Designing a minibinder against an RPN2 N-terminal domain

The surface this binder covers is mostly helical, with two hydrophobic patches and a scattering of acidic side chains. It belongs to the target, a eukaryotic 26S proteasome non-ATPase regulatory subunit 1/RPN2 N-terminal domain-containing protein. All structures and binding effects here are computed, not measured, and may be mistaken.

Target sequence: MPETMVSSAGGLLAMLNESHPLLKQHALYNLNNLVDRFWPEISTSVPIIESLYEDDEFDLHQRQLAALLVSKVFYYLGELNDSLSYALGAGSLFDVSEDSDYVHTLLAKAIDEYASLKSKAAESNSDGAEVDPRLEAIVERLLDNTNKLWELQLNVDD

Starting binder, 63 residues: MRDRDRSRSSSRRRTSREYARLAQERLSGRDDGDKEAEQERYERLFRSGDFRIYLLLVLFGLV

Computed backbone of the complex, before any changes:
């Protein structure tokens, strides 16, 4: 097996079918780093990656790696609703400070979704009007990262 | 008809072949260009100062 060049994601994708969780974790980690180059090839394994995300034998980090990978694949496929849904499942592995088109697009999508859900909650006194806590966590992390609510508070506090 | 065990897997998942088709449509530009325009709009919106103002207005209920 030539070590000098990797020209496809095939070997890593084959590792997702291995029974040992650490081999699967290694593959998911490396596929996340290669997805910008190999997303068409990776897309055929989305059903497997979705199954890994749902697998009770995976720990939280392994599940988050799977969610992040498939979120990125959906981004390249142009399926932004599914992309955001899995980005929520990736939790803290979704890096709100990353300077990438993927993160920027998903953050914009997340804010639109947050605004829509808040608008619906305000219009009706009904029902579990609560926004998904994972979506709220992303919004809070974005605020911490881009900062500064005190600029608005300065107009009020003074 | 009302088989809950089956509805989860069949209604929510595409097959590997369907994903291969979606990828080909994306690469060839045969899918609708609205997806690319939507992605580009979100990316530009996030980089603009207006996005940060919009976020703050949403948080304070002014939108």
């Amino acid at each position: 097996m030539p070590e000098t060049m990797v020209s496809s994601a095939g070997g890593l994708l084959a590792m997702l079918n291995e029974s040992h969780p650490l081999l699967k974790q290694h593959a998911l980690y490396n596929l996340n780093n290669l997805v910008d180059r190999f997303w068409p090839e990776i897309s055929t394994s989305v059903p497997i990656i979705e199954s890994l995300y749902e697998d009770d034998e995976f720990d939280l980090h392994q599940r988050q790696l799977a969610a992040l990978l498939v979120s990125k694949v959906f981004y390249y496929l142009g399926e932004l609703n599914d992309s955001l849904s899995y980005a929520l499942g990736a939790g803290s592995l979704f890096d709100v400070s990353e300077d990438s088109d993927y993160v920027h697009t998903l953050l914009a999508k997340a804010i639109d979704e947050y605004a829509s859900l808040k608008s619906k909650a305000a219009e009706s006194n009904s029902d579990g009007a609560e926004v998904d806590p994972r979506l709220e966590a992303i919004v809070e992390r974005l605020l911490d990262n881009t900062n500064k609510l005190w600029e608005l508070q300065l107009n009020v506090d003074d | 008809m009302r088989d809950r065990d089956r509805s989860r897997s069949s209604s929510r998942r595409r097959t590997s072949r369907e994903y291969a088709r979606l990828a080909q449509e994306r690469l060839s530009g045969r899918d609708d260009g609205d997806k690319e325009a939507e992605q580009e709009r979100y990316e530009r919106l996030f980089r603009s100062g207006d996005f940060r103002i919009y976020l703050l207005l949403v948080l304070f209920g002014l939108v």

The binder's second helix lies on the patch around target Trp39, Pro40 and Leu77. Its third runs past target Leu80 and Asp101, and its fourth covers the patch around target Ile111, Leu142 and Leu143. Each design mutates the running best, initially the starting binder, and mutations always refer to binder residues.

Design 1. Problem: Should I expect S16Y with Y54F to leave binding intact, or change it? Solution: Change it, for the worse, in the prediction. In the second helix, Tyr16 still touches target Thr44 but lacks serine's hydrogen bond to its backbone. In the fourth, Phe54 rests on target Ile111 as tyrosine did. Added bulk at 16 or the missing hydroxyl at 54 could be responsible.

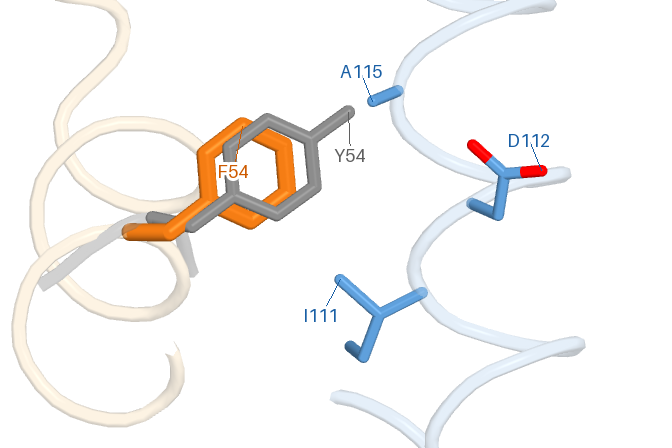
Y54F beside target Ile111, Asp112 and Ala115, with the old side chain gray, the new one orange and target residues blue. Each close-up shows one of several predicted models, with close polar atoms joined by dashes; the description keeps to bonds found in a majority of the models.

Design 2. Problem: True or false: the F51L, F60V variant would outperform the running best. Solution: False, the two are predicted to tie. In the fourth helix, the smaller Leu51 keeps target Ala108 and Ile111 but no longer reaches Leu142, which suggests that partial hydrophobic cover suffices. Neither residue at 60 makes lasting contact.

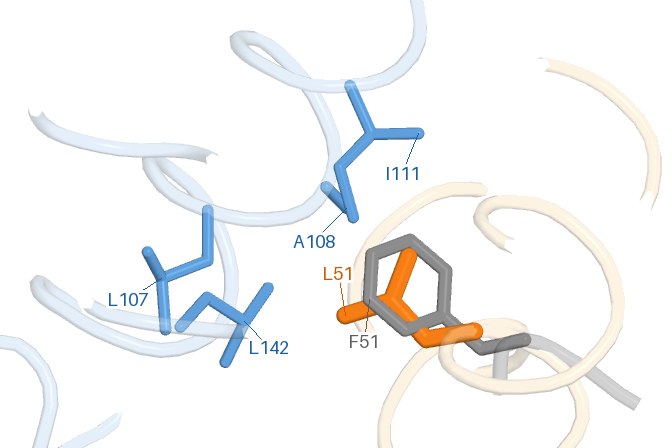
F51L with target Leu107, Ala108, Ile111 and Leu142.

Design 3. Problem: Can you tell me whether T15W, Y42I and F51M improve or worsen binding? Solution: They worsen predicted binding greatly, leaving no reliable placement for the binder. Its third-helix Tyr42 ordinarily spans target Leu80, Thr105, Ala108 and Lys109 and hydrogen-bonds to Asp112. Isoleucine lacks both ring and hydroxyl, making it a suspect, though the bulky Trp15 in the loop and flexible Met51 may contribute.

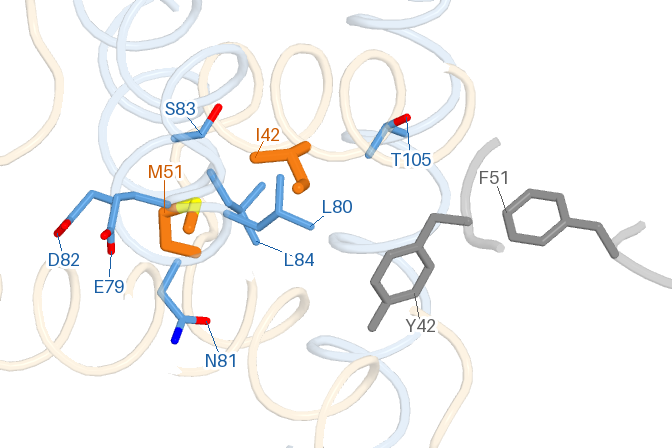
Y42I and F51M laid onto the earlier design's pose, near target Leu80, Leu84 and Thr105.

Design 4. Problem: What do S16Q and F51L do to binding? Solution: Nothing notable; modelled binding holds steady. Leu51 again gives up target Leu142, and Gln16 touches target Thr44 without the hydrogen bond. That bond may be dispensable, or offset by new links from binder Arg14 to target Asp82 and binder Arg26 to the backbone of target Leu77.

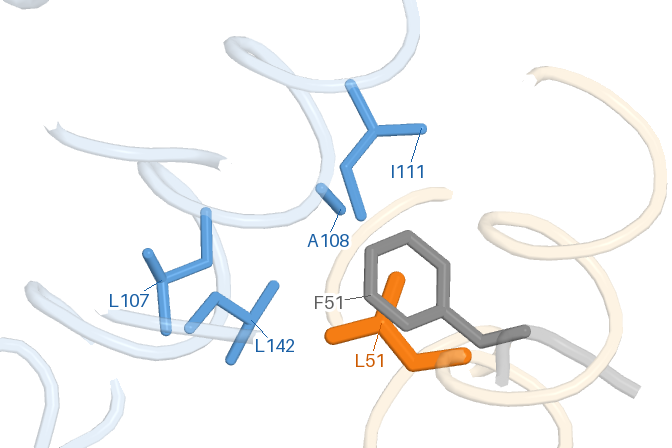
F51L among target Leu107, Ala108, Ile111 and Leu142.

Design 5. Problem: Should I expect A23N with R26L to preserve binding, or change it? Solution: Change it, much for the worse, with no dependable complex predicted. In the second helix, Ala23 sits against target Pro40, while Arg26 lies along target Trp39 and Leu77 and hydrogen-bonds to the Tyr76 backbone. Leucine cannot supply that bond, and polar asparagine may suit the proline poorly.

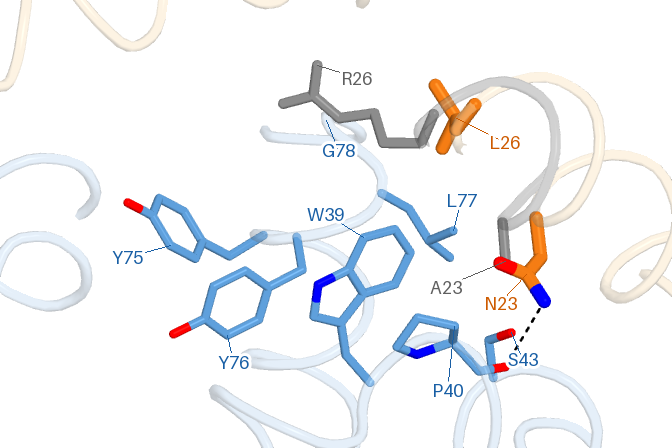
A23N and R26L near target Trp39, Pro40, Tyr76 and Leu77.

Design 6. Problem: True or false: S16H, Y19L and K35W would outperform the running best. Solution: False, they are predicted to underperform badly, without a trustworthy pose. The original Tyr19 covers target Ser43, Val46, Pro47, Phe74 and Leu77, and Lys35, in the third helix, pairs with target Glu79. A ring, a positive charge and the serine beside target Thr44 go together, so the cause stays open.

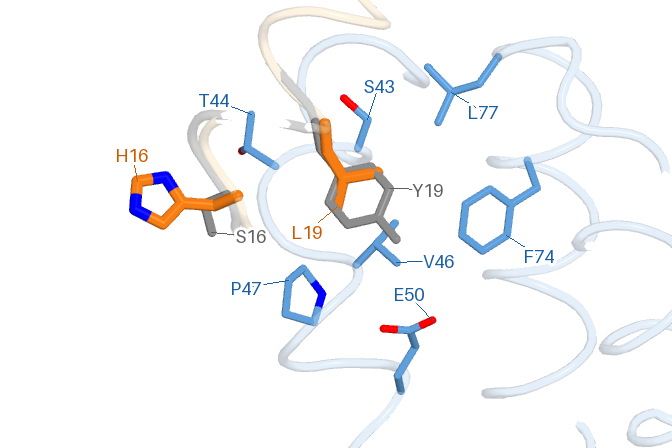
Y19L and S16H near target Thr44, Val46, Pro47 and Phe74.

Design 7. Problem: Do R41H, E43D and L55K improve or worsen binding? Solution: They worsen it sharply in the model, which cannot settle the binder's position. Leu55 normally nestles among target Ile111, Leu142 and Leu143, where a lysine's charge is probably costly. In the third helix, Arg41 only grazes target Asp112, and aspartate at 43 retains the negative charge that faced target Asp101.

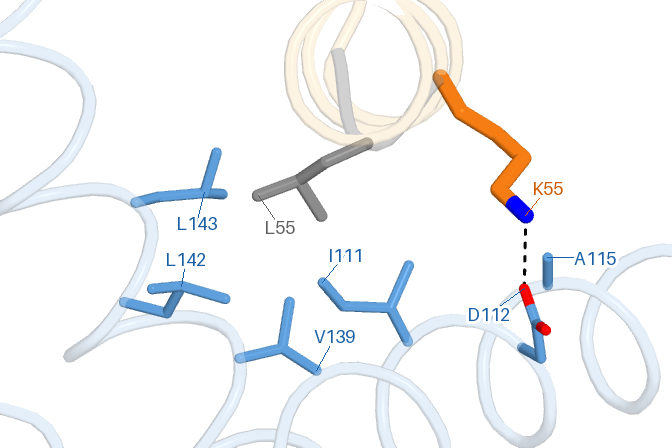
L55K among target Ile111, Val139, Leu142 and Leu143.

Design 8. Problem: What do Y19V and L55E do to binding? Solution: They weaken predicted binding. Val19 keeps only target Ser43 and Val46, Glu55 loses hold of the hydrophobic patch, and the binder shifts. Thinner packing on both patches is a plausible cause, and new salt bridges to target Asp82 and Asp112 apparently fail to compensate.

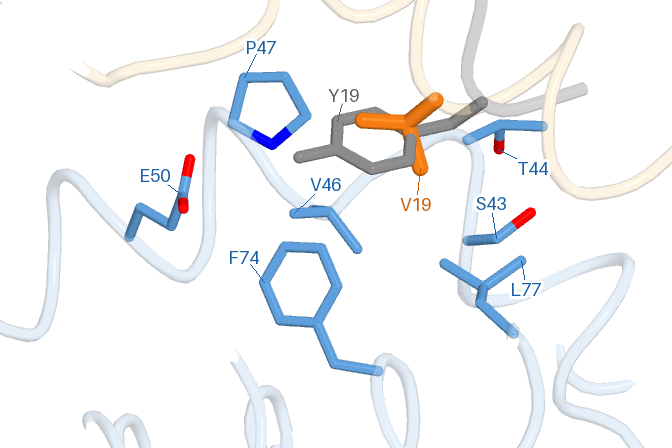
Y19V with target Ser43, Val46, Pro47, Phe74 and Leu77.

Design 9. Problem: Should I expect E43H with L59V to leave binding intact, or change it? Solution: Change it, much for the better, in the prediction. Glu43 puts one acid beside another, target Asp101, whereas His43 hydrogen-bonds to it. Val59, in the fourth helix, keeps leucine's contact with target Leu143, and binder Leu45 gains target Ala108. Relief of repulsion is the likeliest explanation, though neither mutation is tested alone. Both carry forward as the new running best.

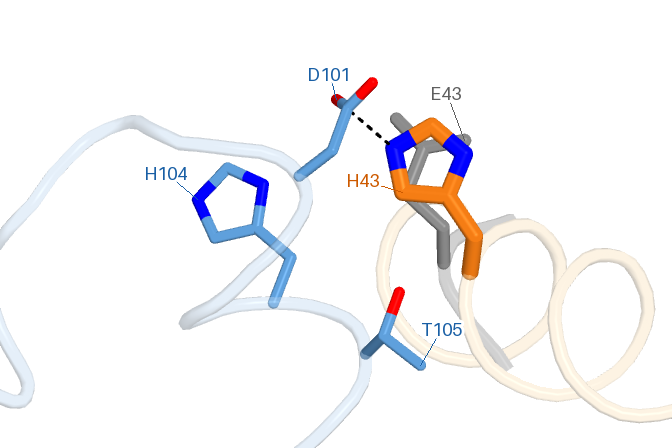
E43H beside target Asp101, His104 and Thr105.

Design 10. Problem: True or false: K35R with E38F would outperform the running best. Solution: False, it is expected to underperform. Arg35 trades the salt bridge with target Glu79 for contacts with Tyr75 and Leu80. Phe38 extends from target Leu80 onto Thr105, Ala108, Lys109 and Asp112, the surface used by binder Tyr42. The pose shifts and Tyr42 leaves Leu80, so the new ring may displace useful packing.

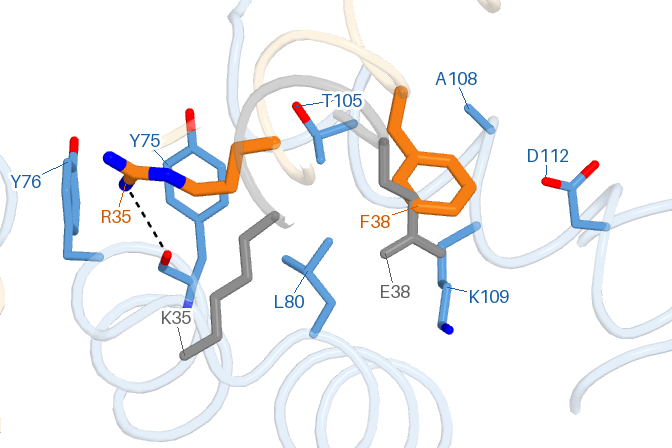
E38F and K35R near target Tyr75, Leu80 and Lys109, with the old binder laid onto the new pose.

Design 11. Problem: Can you tell me whether Y19N and A23Q improve or worsen binding? Solution: They worsen computed binding severely. Neither amide holds onto the target, where tyrosine and alanine had covered Val46, Phe74 and Pro40. The binder moves, and its Arg13 and Arg14 lose their salt bridges. This largely nonpolar patch probably offers amides too few partners.

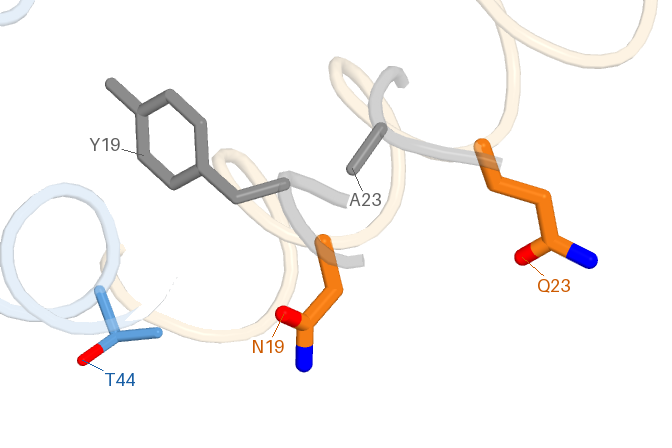
Y19N and A23Q near target Thr44, with the old binder laid onto the new pose.

Design 12. Problem: What do S16L, R26T and Y54L do to binding? Solution: They weaken predicted binding drastically, and no credible pose emerges. In the running best, these positions hydrogen-bond to target Thr44, Tyr76 and Asp112, respectively. Leucines cannot make such side-chain bonds, and threonine is much shorter than arginine, so any of the three could contribute.

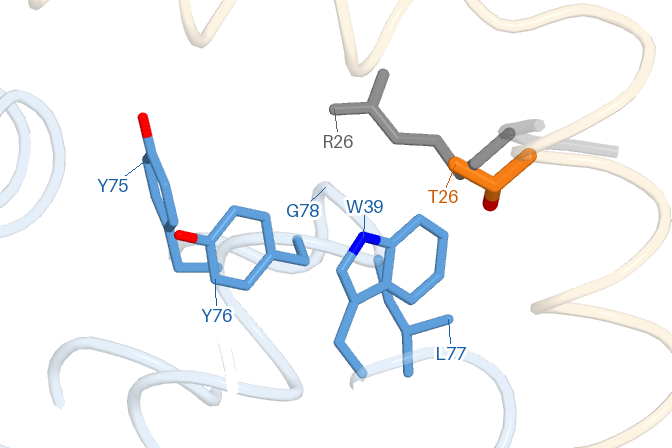
R26T near target Trp39, Tyr76 and Leu77.

Design 13. Problem: Should I expect Y19I, L27V and Q39K to preserve binding, or change it? Solution: Preserve it, according to the model. Ile19 keeps target Ser43, Val46 and Pro47 but loses Phe74 and Leu77. Val27 still meets target Trp39 and Pro40, and Lys39 retains glutamine's bond to the target Tyr75 backbone. Smaller hydrophobic residues seem adequate in this combination, perhaps helped by binder Leu22 reaching target Glu79.

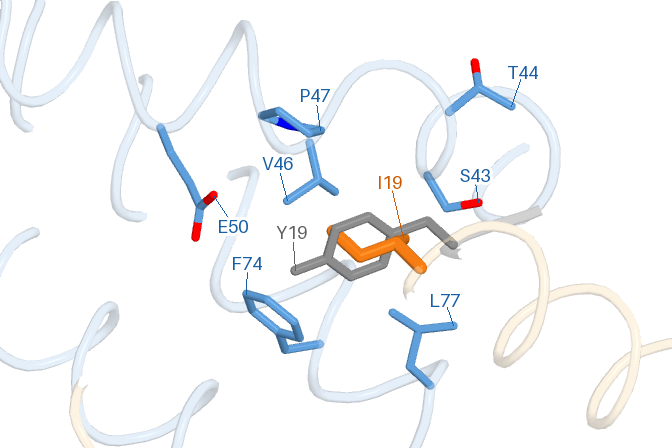
Y19I with target Ser43, Val46, Pro47, Phe74 and Leu77.

Design 14. Problem: True or false: A20S with K35E would outperform the running best. Solution: False, it is predicted to fall far behind. Ser20, like alanine, only brushes target Ser43 and Thr44. Glu35, however, replaces a salt bridge to target Glu79 with neighboring negative charges, the more likely cause. Binder Arg13 also loses its bridge to target Glu50.

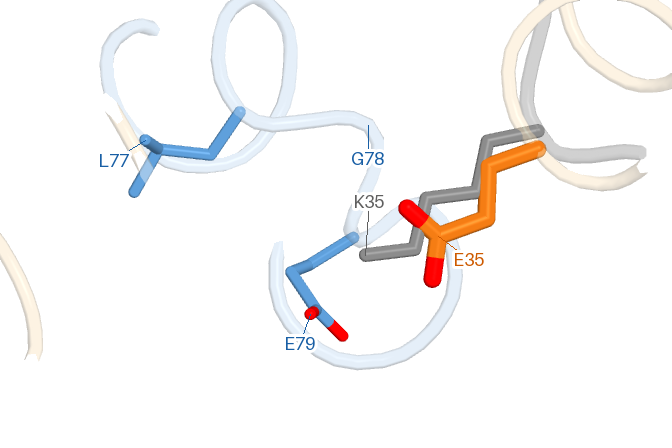
K35E beside target Leu77, Gly78 and Glu79.

Design 15. Problem: Do A23Y, L27M and F46Y improve or worsen binding? Solution: They worsen modelled binding. Tyr23 adds contact with target Trp39, while Met27 slips off target Pro40 and binder Arg14 loses target Glu79. In the third helix, Tyr46 keeps phenylalanine's contacts with target His104 and Leu107. A ring at 23 may crowd its neighbor, but the contacts do not settle it.

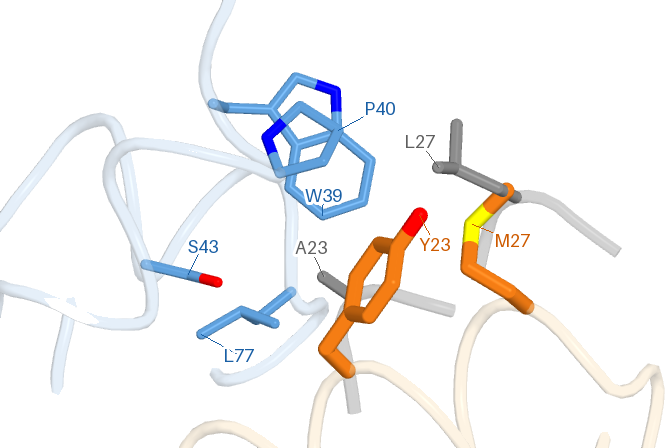
A23Y and L27M near target Trp39, Pro40 and Leu77.

Design 16. Problem: What do R26M and F51Y do to binding? Solution: They weaken it greatly in the prediction. Met26 preserves packing on target Trp39 and Leu77 but cannot donate arginine's bond to the Tyr76 backbone. Tyr51 brings a hydroxyl to a hydrophobic patch and loses target Ala108, while binder Leu45 and Val58 also shed packing. Either mutation could be costly.

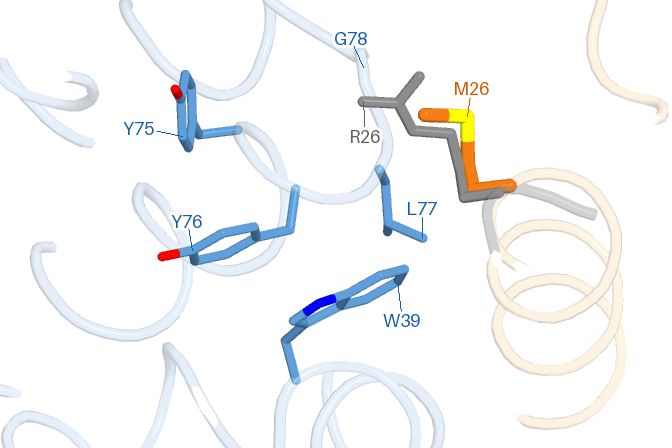
R26M near target Trp39, Tyr76 and Leu77.

Design 17. Problem: Should I expect R14W, Q39I and H43G to leave binding intact, or change it? Solution: Leave it intact, by prediction. Trp14 forfeits the salt bridge to target Glu79, Ile39 keeps target Leu80 without bonding to Tyr75, and Gly43 leaves target Asp101. New contacts, including binder Glu38 pairing with target Lys109, may compensate. The tie hints that having no acid at 43 matters more than histidine's bond.

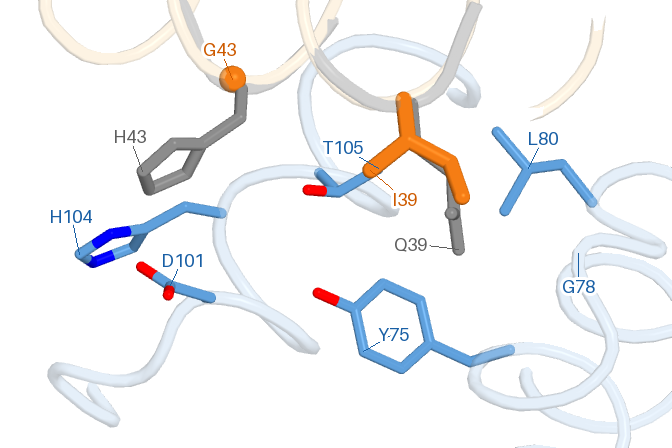
Q39I and H43G near target Tyr75, Leu80 and Asp101.

Design 18. Problem: True or false: R14Q, T15S and R26E would outperform the running best. Solution: False, predicted binding is far poorer and the pose uncertain. Loop residue Thr15 scarcely meets the target, and design 17 tolerated losing Arg14. Suspicion therefore falls on Glu26, whose carboxylate cannot donate a hydrogen bond to the backbone of target Tyr76.

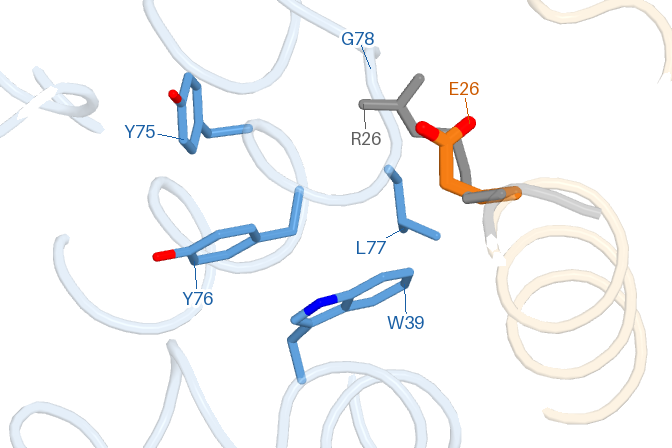
R26E near target Trp39, Tyr76 and Leu77.

Design 19. Problem: Can you tell me whether S11G, Q39V and F46Y improve or worsen binding? Solution: They improve predicted binding, and all three carry forward. Loop position 11 stays free of steady contact, Val39 keeps target Leu80 without the Tyr75 bond, and Tyr46 retains target His104 and Leu107. Binder Glu38 gains a bridge to target Lys109, but does so in designs 15 and 17 too, so the contacts leave the gain largely unexplained.

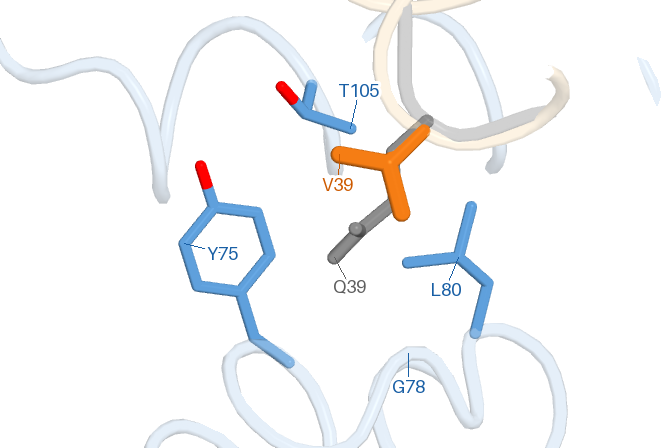
Q39V near target Tyr75, Gly78, Leu80 and Thr105.

Design 19 is the overall best, combining S11G, Q39V, E43H, F46Y and L59V. It is predicted to bind far better than the start, with a confidently modelled interface.

Final binder: MRDRDRSRSSGRRRTSREYARLAQERLSGRDDGDKEAEVERYHRLYRSGDFRIYLLLVVFGLV

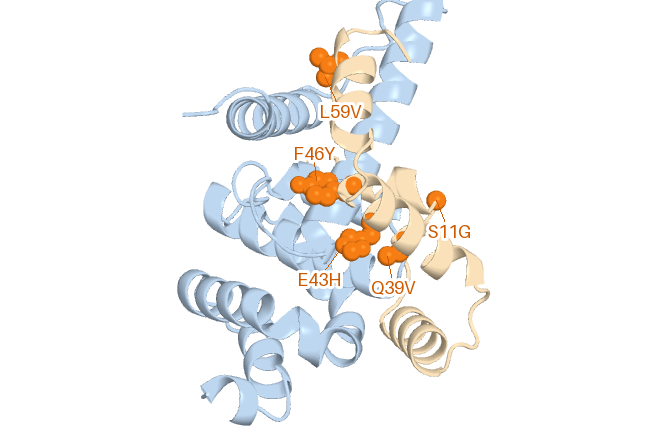
The final complex, with the target pale blue, the binder pale orange and side chains that differ from the start as orange spheres.

Because mutations come in groups, what this target wants at any one position is an inference. The predictions favor hydrophobic cover on both patches. On the first, that means tyrosine or perhaps isoleucine at binder position 19, alanine at 23, and leucine or valine at 27. On the second, it means phenylalanine or leucine at 51, leucine at 55 and valine at 59, with Tyr54 bonding to target Asp112. Between them, binder Tyr42 supplies broad packing and another bond to Asp112, with valine at 39 and an aromatic ring at 46.

The predictions also favor Arg26, which both packs and bonds to the target backbone; every design replacing it fares far worse. They favor Lys35 opposite target Glu79, and a nonacidic residue such as histidine at 43 opposite target Asp101. The changes to avoid are acids facing those acids, charges at 55, amides at 19 and 23, and large rings at 23 or 38 that may crowd existing contacts.